# A nanobody against bacterial glutaredoxin, step by step

We begin with a 123-residue nanobody modelled against a bacterial glutaredoxin. It sits with CDR1, CDR2 and part of its framework over a helix and the following loop, while CDR3 reaches along a strand toward another helix.

Here is the target: MSQTAKVTMVKKNPCPYCERAMTFFENRGVKVDLIDLTGKPDELMEWKTRTGWMTVPIIMIGDKLIGGYTDLKALDEEGTLDALLKG

And here is the starting design: ELQLVESGGGLVQAGGSLTVSCAASGFTDNIRIMGWSRQAPGKERELVAMISSDGVTDYADTVEGRFTISRDNAKNTLYLQMNSLKPEDTAMYYCVATEKTSGYYYGNTRQYWGQGTQVTVSG

Co-folded model of the target and the binder:
């Protein structure tokens, strides 16, 4: 419910897991700053190198790397996602 | 703390080849990616090649087919083989490494940078 941390998602199309992550956040009322790098492979390589995450989506909450959709879902199932969203 | 030291830069004629190296020393828990970034005078730094801990490589469009990144894990050394060099490849070349520093499901990331080695392509 409460969100003070910035959620960032890096994606490119097509990306079914990106769509699932977007739906996940939308259903919870979480605002996502989306970075769409479709057609921008060099910028995506910069993001992969900066974060150490090799697939899309690249999901960050604040300055913390979450990973992809399955990591986001695991974090929610462990019950720790809300704390990260509050900062 | 991880330390990165580049070497092997120099002057080379256009069309020539050069290999630069990056020696890594120190401890870190989880290096996920290493790579090479370059910066020409008056320009922004740009990543030209990366290699993941699993050996997956990627290249900037401007160097693909000419540059090859590789690792020697026994020596903790990263390499960049540069072929068919052009004057526009002239730059300071930096080794970069990224680690995931904490967390089962998430963590902060940390980047380490070397001091750079100069590559100058004349011709």
């Amino acid at each position: 419910m409460s969100q003070t941390a910035k959620v960032t998602m890096v994606k490119k199309n097509p990306c079914p897991y990106c769509e699932r992550a977007m739906t996940f956040f939308e259903n919870r009322g979480v605002k996502v700053d989306l970075i769409d790098l479709t057609g921008k492979p060099d910028e995506l390589m910069e993001w992969k190198t900066r974060t150490g995450w090799m697939t899309v989506p690249i999901i960050m909450i604040g300055d913390k790397l979450i990973g992809g959709y399955t990591d986001l879902k695991a974090l929610d199932e462990e019950g720790t996602l809300d704390a990260l969203l509050k900062g | 703390e991880l330390q990165l030291v580049e070497s092997g830069g120099g002057l080379v004629q256009a069309g020539g080849s050069l290999t630069v190296s990056c020696a890594a020393s120190g401890f870190t828990d989880n290096i996920r990616i290493m790579g090479w970034s370059r910066q020409a005078p008056g320009k922004e730094r740009e990543l030209v090649a990366m290699i993941s801990s699993d050996g997956v490589t990627d290249y900037a469009d401007t160097v693909e087919g000419r540059f090859t990144i590789s690792r020697d894990n026994a020596k903790n050394t990263l390499y960049l083989q540069m072929n068919s060099l052009k004057p526009e490849d002239t730059a300071m070349y930096y080794c970069v490494a990224t680690e995931k520093t904490s967390g089962y499901y998430y963590g902060n990331t940390r980047q380490y940078w070397g001091q750079g080695t100069q590559v100058t392509v004349s011709g």

Every structure and binding outcome here is a prediction, with no experiment behind it. Residues are numbered sequentially along each chain, without an antibody numbering scheme.

The binder's Ile33, Leu47 and Met50 cover a patch around target Met45, Thr49 and Met54. Binder Thr98 hydrogen-bonds to the backbone of target Thr49, and binder Gly107 pairs backbone to backbone with target Leu65. Farther out, the binder's Tyr105 and Tyr106 lean on target Leu75 and its neighbours.

## The target's helix and loop, and the outer reach of CDR3

Our first step mutates Thr98 to Ala, and on this prediction it would make binding far weaker. Threonine bonds to the backbone of target Thr49 and rests against target Thr51 and Gly52. Alanine has no hydroxyl to offer, and the variant cannot be placed reliably, which suggests that the bond helps position the binder.

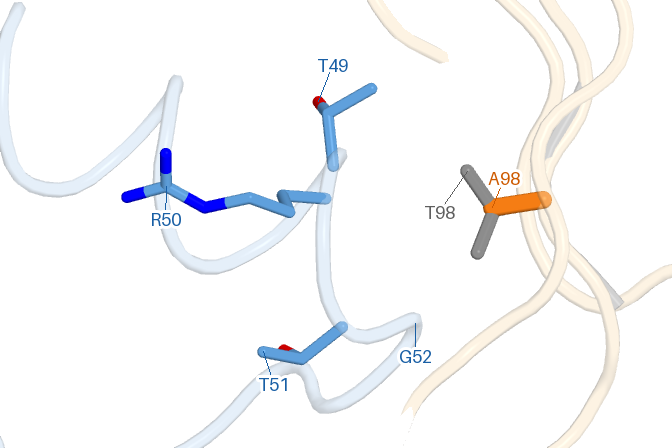
Thr98 (gray) to Ala (orange), with the variant laid onto the earlier pose and target Thr49, Arg50, Thr51 and Gly52 in blue. Dashes in these pictures mark polar contacts in a single prediction; the text follows the consensus of the predictions, so the two can differ.

Next come Tyr105 to Gly and Asn108 to Thr, and the model reports essentially unaltered binding. Position 105 gives up its packing against target Ala74, Leu75 and Glu78, while position 108 trades a hydrogen bond to target Lys64 for contact with target Asp63. Either those contacts matter little or the changes offset each other. We keep the starting design.

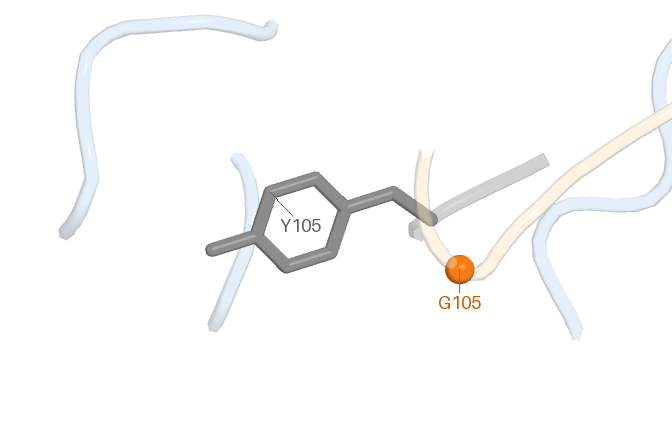
Tyr105 to Gly, with the old binder laid onto the new pose and no target residue near enough to draw.

Now set Ser52 to Leu plus Val96 to Leu against the best design so far: the variant is predicted to bind far more weakly. The original residues only graze target Met54 and Thr49, respectively, and with the leucines no dependable pose emerges. Added bulk may be the trouble, though we cannot say at which position.

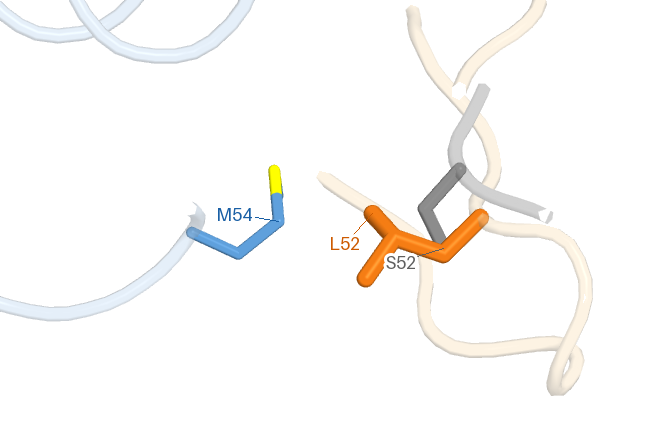
Ser52 to Leu, beside target Met54.

For Ile33 to His, the computed call is greatly weakened binding. Isoleucine lies across target Thr49, Gly52 and Met54, whereas the histidine variant finds no convincing placement. A flat, polar ring probably fits this largely nonpolar patch poorly.

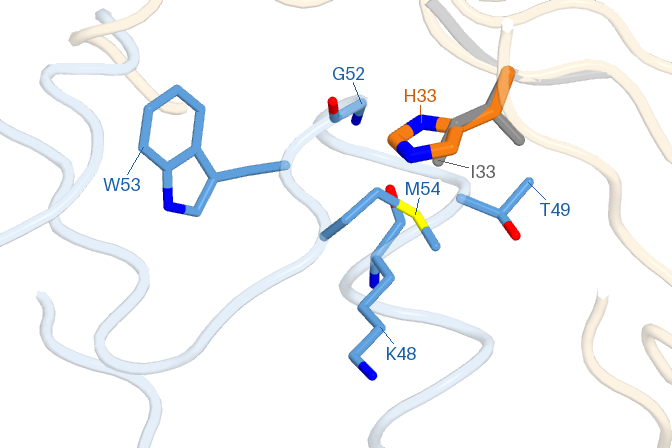
Ile33 to His, with the variant laid onto the earlier pose near target Thr49, Gly52 and Met54.

## CDR3 along the target's strands

Thr109 to Pro comes out better in the prediction. Proline keeps threonine's contacts with target Thr51 and Leu65, and binder Asn108 gains a hydrogen bond to target Asp63, although the binder's Met50 and Tyr106 lose some packing. Proline's ring restricts the backbone, so it may steady CDR3 while presenting a nonpolar face to the target. We carry Pro109 forward.

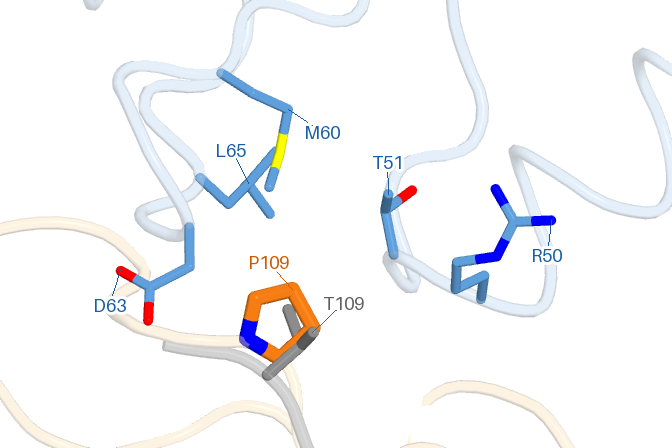
Thr109 to Pro, among target Thr51, Met60, Asp63 and Leu65.

Asn108 to Ile is expected to leave the binder less potent than the best design so far. The hydrogen bond to target Asp63 gives way to packing against target Arg50 and Met60. The backbone bond with target Leu65 also passes from binder Gly107 to Tyr106, and binder Pro109 loses touch with that leucine. The loop seems to slip along the strand, and we keep Asn108.

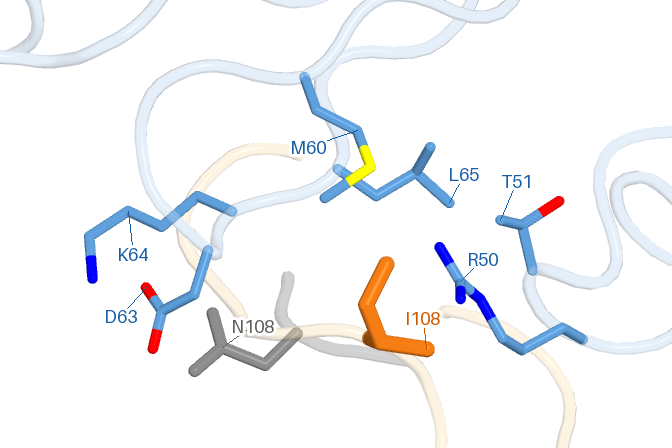
Asn108 to Ile, with target Arg50, Met60, Asp63 and Leu65.

## CDR1 and CDR2 over the target's methionines

Taken together, Ile33 to Leu and Asp58 to Trp would, by this prediction, make binding much weaker. Beforehand, Ile33 covers target Thr49, Gly52 and Met54, and Asp58 meets target Met45. Afterward there is no trustworthy pose to inspect. Either leucine's different branching or tryptophan's bulk could be responsible.

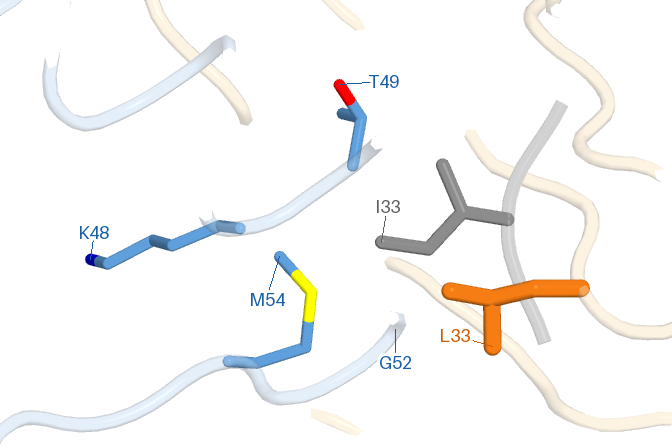
Ile33 to Leu, facing target Lys48, Thr49, Gly52 and Met54.

For Asp58 to Glu alone, the model gives improved binding. Glutamate holds on to target Met45 and adds a salt bridge with target Lys48. The charge is the same, so the likely benefit is reach: an extra methylene brings the carboxylate to the lysine. Glu58 joins the design.

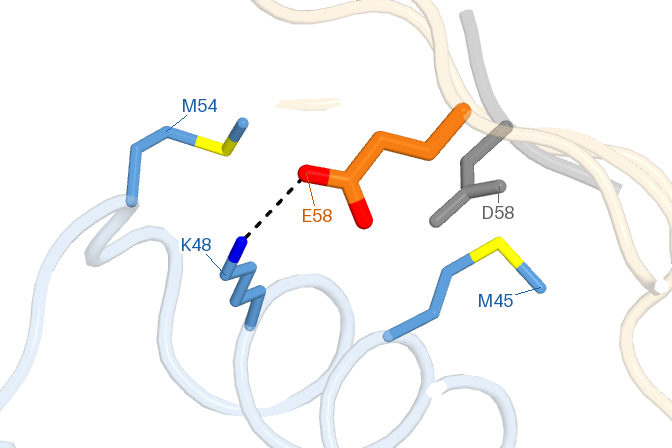
Asp58 to Glu, with target Met45, Lys48 and Met54.

## CDR3 around target Thr51 and Leu65

How does Pro109 to Ser compare with the best design so far? It is predicted to bind more weakly. Proline touches target Thr51, Met60 and Leu65, while serine keeps only Thr51, adding a hydrogen bond to its backbone. Binder Asn108 also loses its bond to target Asp63. The new polar contact apparently cannot repay what is lost.

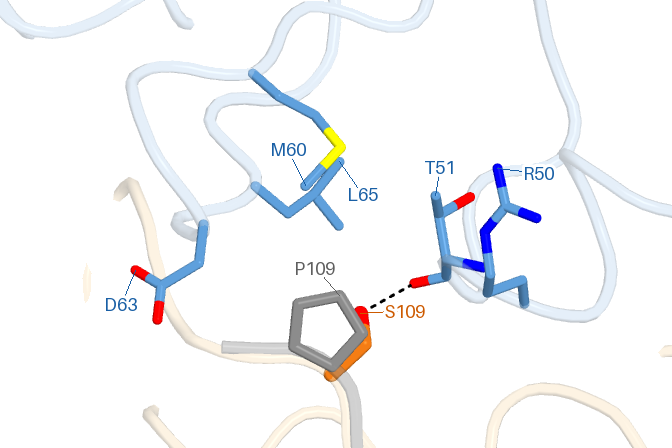
Pro109 to Ser, near target Thr51, Met60, Asp63 and Leu65.

With Tyr106 to Val, the modelled verdict is weakened binding. By now the tyrosine only brushes target Leu65, Ile66 and Asp71, whereas valine makes a backbone bond with target Leu65 and contacts target Leu75. Elsewhere, binder Gln111 leaves target Arg50. These contacts do not readily explain the result, and Tyr106 stays.

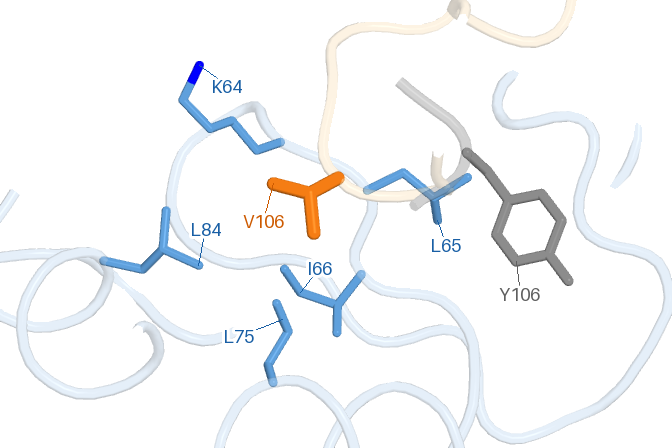
Tyr106 to Val, with the old binder laid onto the new pose beside target Leu65, Ile66 and Leu75.

Thr98 to Leu is computed to be far worse. Threonine's bond to the backbone of target Thr49 has no counterpart in a leucine side chain, and the variant has no reliable pose. Both a smaller and a larger nonpolar residue have now fared badly here, pointing to the hydroxyl as the likely requirement.

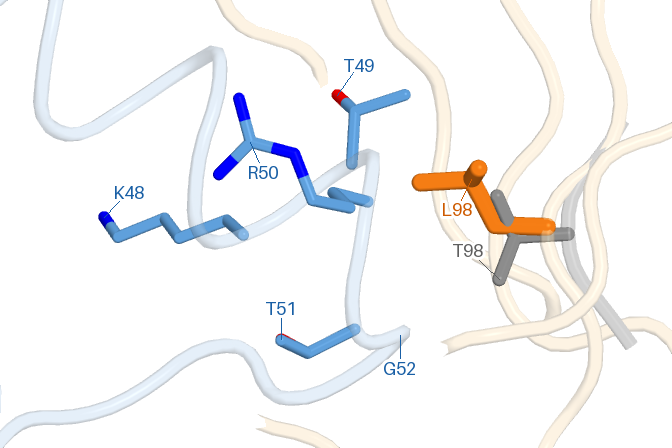
Thr98 to Leu, with the variant laid onto the earlier pose along target Lys48 through Gly52.

## On and around the target's loop

Met50 to Tyr may, according to the model, render the binder far less potent. The binder's methionine lies against target Met45 and Met54, but with tyrosine the placement becomes uncertain. A flexible chain can plausibly adapt to those methionines in a way that a broad, rigid ring cannot.

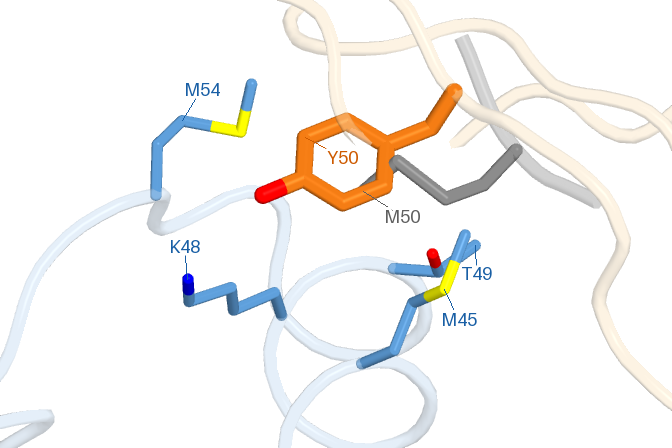
Met50 to Tyr, with target Met45, Lys48, Thr49 and Met54.

This step pairs Arg32 to Lys with Pro109 to Gln, which on this prediction would weaken binding. Either residue at position 32 only skims target Gly52. Glutamine retains target Thr51 and Leu65 but loses target Met60, and binder Gln111 parts from target Arg50. A cost for removing proline would agree with the serine result, though this step cannot separate the mutations.

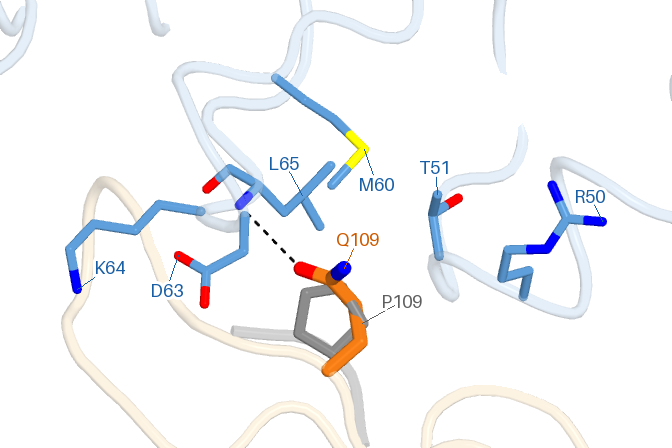
Pro109 to Gln, beside target Arg50, Thr51, Met60 and Leu65.

For Ile33 to Val with Lys100 to Trp, the model returns improved binding. Valine keeps target Thr49 and Met54 while releasing target Gly52. Lys100 had no consistent contact, but tryptophan bonds to the backbone of target Thr51 and lies against target Gly52, Trp53 and Leu65. That new surface is a tempting explanation, yet the gain belongs to the pair, and we carry both forward.

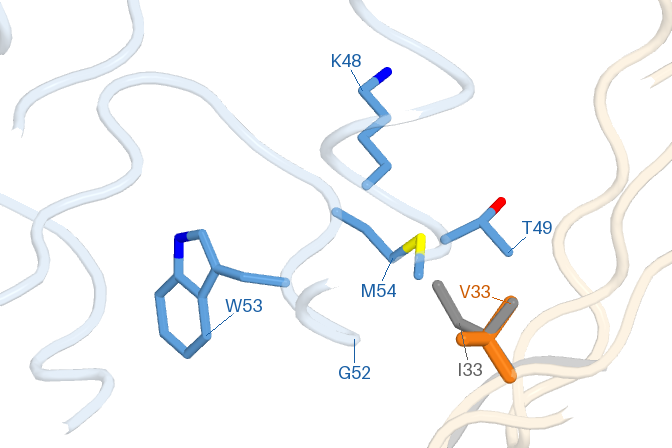
Ile33 to Val, facing target Thr49, Gly52, Trp53 and Met54.

## The strand edge and the neighbouring helix

We return to Asn108 to Ile, and against the best design so far the variant is predicted to bind more tightly. Asparagine now touches target Asp63 without a hydrogen bond, and isoleucine contacts both target Asp63 and Lys64, with no sign of the earlier slip. The binder has since acquired Glu58, Val33 and Trp100, and perhaps in this setting there is simply no bond to forfeit. We keep Ile108.

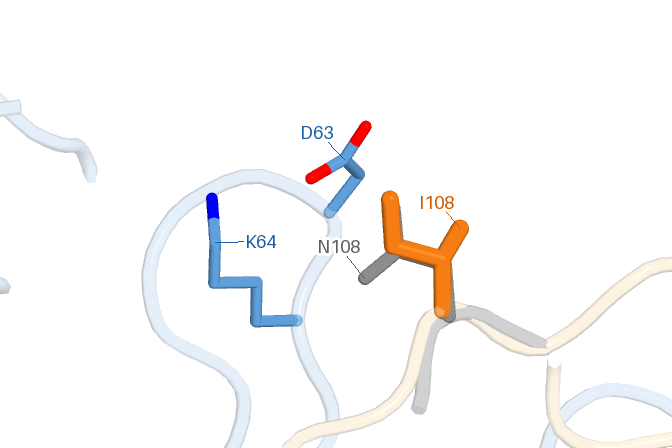
Asn108 to Ile, next to target Asp63 and Lys64.

For Tyr104 to Asn, the computed call is about unchanged. Tyrosine has no settled contact with the target, and asparagine only just reaches target Glu78, so little seems to be at stake in this pose. Tyr104 remains.

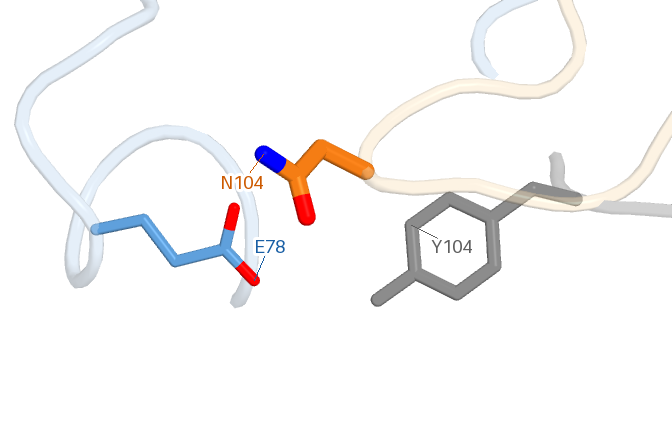
Tyr104 to Asn, with the old binder laid onto the new pose near target Glu78.

Ser52 to Val with Gly107 to Tyr is predicted to do better. Valine rests on target Met54, as serine does by this stage. Tyrosine preserves the backbone bond with target Leu65 and adds packing against it. Binder Tyr104 gains a hydrogen bond to target Glu78 and binder Tyr106 regains target Lys64, while the binder's Thr98 and Ile108 shed some packing. We cannot divide the credit, and both mutations go forward.

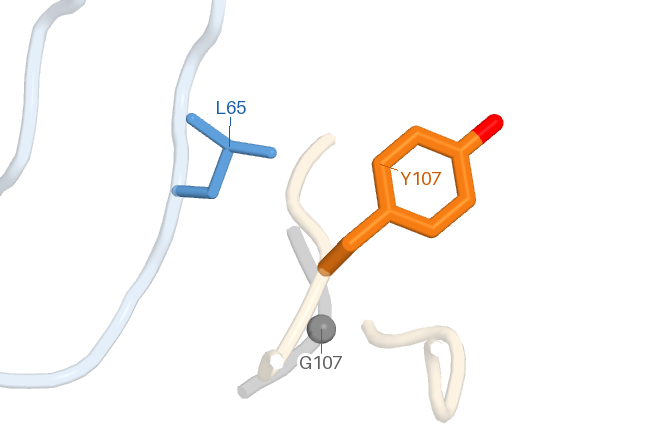
Gly107 to Tyr, against target Leu65.

Tyr59 to Phe with Pro109 to Glu is expected to make the binder far less potent. Position 59 scarcely meets target Met45 either way. Glutamate keeps target Thr51 but loses target Leu65, and binder Tyr105 lets go of target Ala74. A like-charge approach between binder Asp61 and target Asp42 disappears without rescuing the variant. Replacing proline with a flexible, charged residue beside a nonpolar patch is a plausible cause, though it is not tested alone.

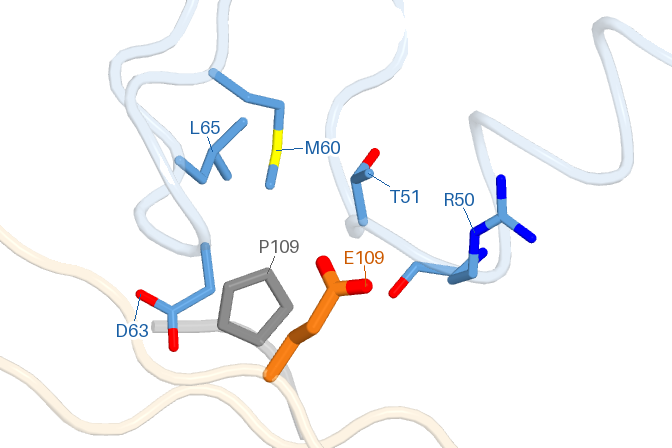
Pro109 to Glu, among target Thr51, Met60, Asp63 and Leu65.

## The whole interface

The best design overall carries Val33, Val52, Glu58, Trp100, Tyr107, Ile108 and Pro109. It is predicted to bind far better than the start, and its interface is modelled with confidence.

Here is its sequence: ELQLVESGGGLVQAGGSLTVSCAASGFTDNIRVMGWSRQAPGKERELVAMIVSDGVTEYADTVEGRFTISRDNAKNTLYLQMNSLKPEDTAMYYCVATEWTSGYYYYIPRQYWGQGTQVTVSG

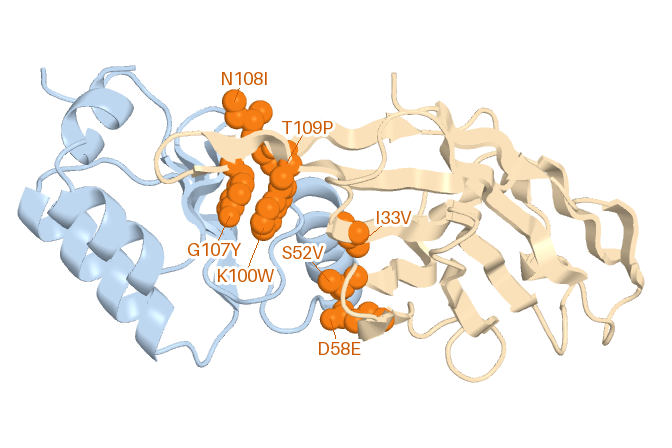
The final complex, with the target pale blue, the binder pale orange and the side chains that differ from the start as orange spheres.

So what does this target want? Over its Met45, Thr49 and Met54, the predictions favor compact or flexible nonpolar side chains: the binder's Val33, Met50 and Val52, alongside the unmutated Leu47. At binder position 58, they favor a glutamate long enough to reach target Lys48.

In CDR3, they favor threonine at 98 for its bond to the target backbone, and proline at 109 against target Thr51 and Leu65. Aromatic residues at 100 and 107 also pack against that leucine, though each arrived with a partner mutation, and the backbone pairing at 107 persists through every accepted step. Tyrosine is preferred to valine at 106, and isoleucine at 108 is favored only in the later setting.

The predictions argue against histidine at binder position 33, tyrosine at 50, losing the hydroxyl at 98 and exchanging Pro109 for a polar residue. They also caution against judging a mutation by a new hydrogen bond alone, without asking what the rest of the loop gives up.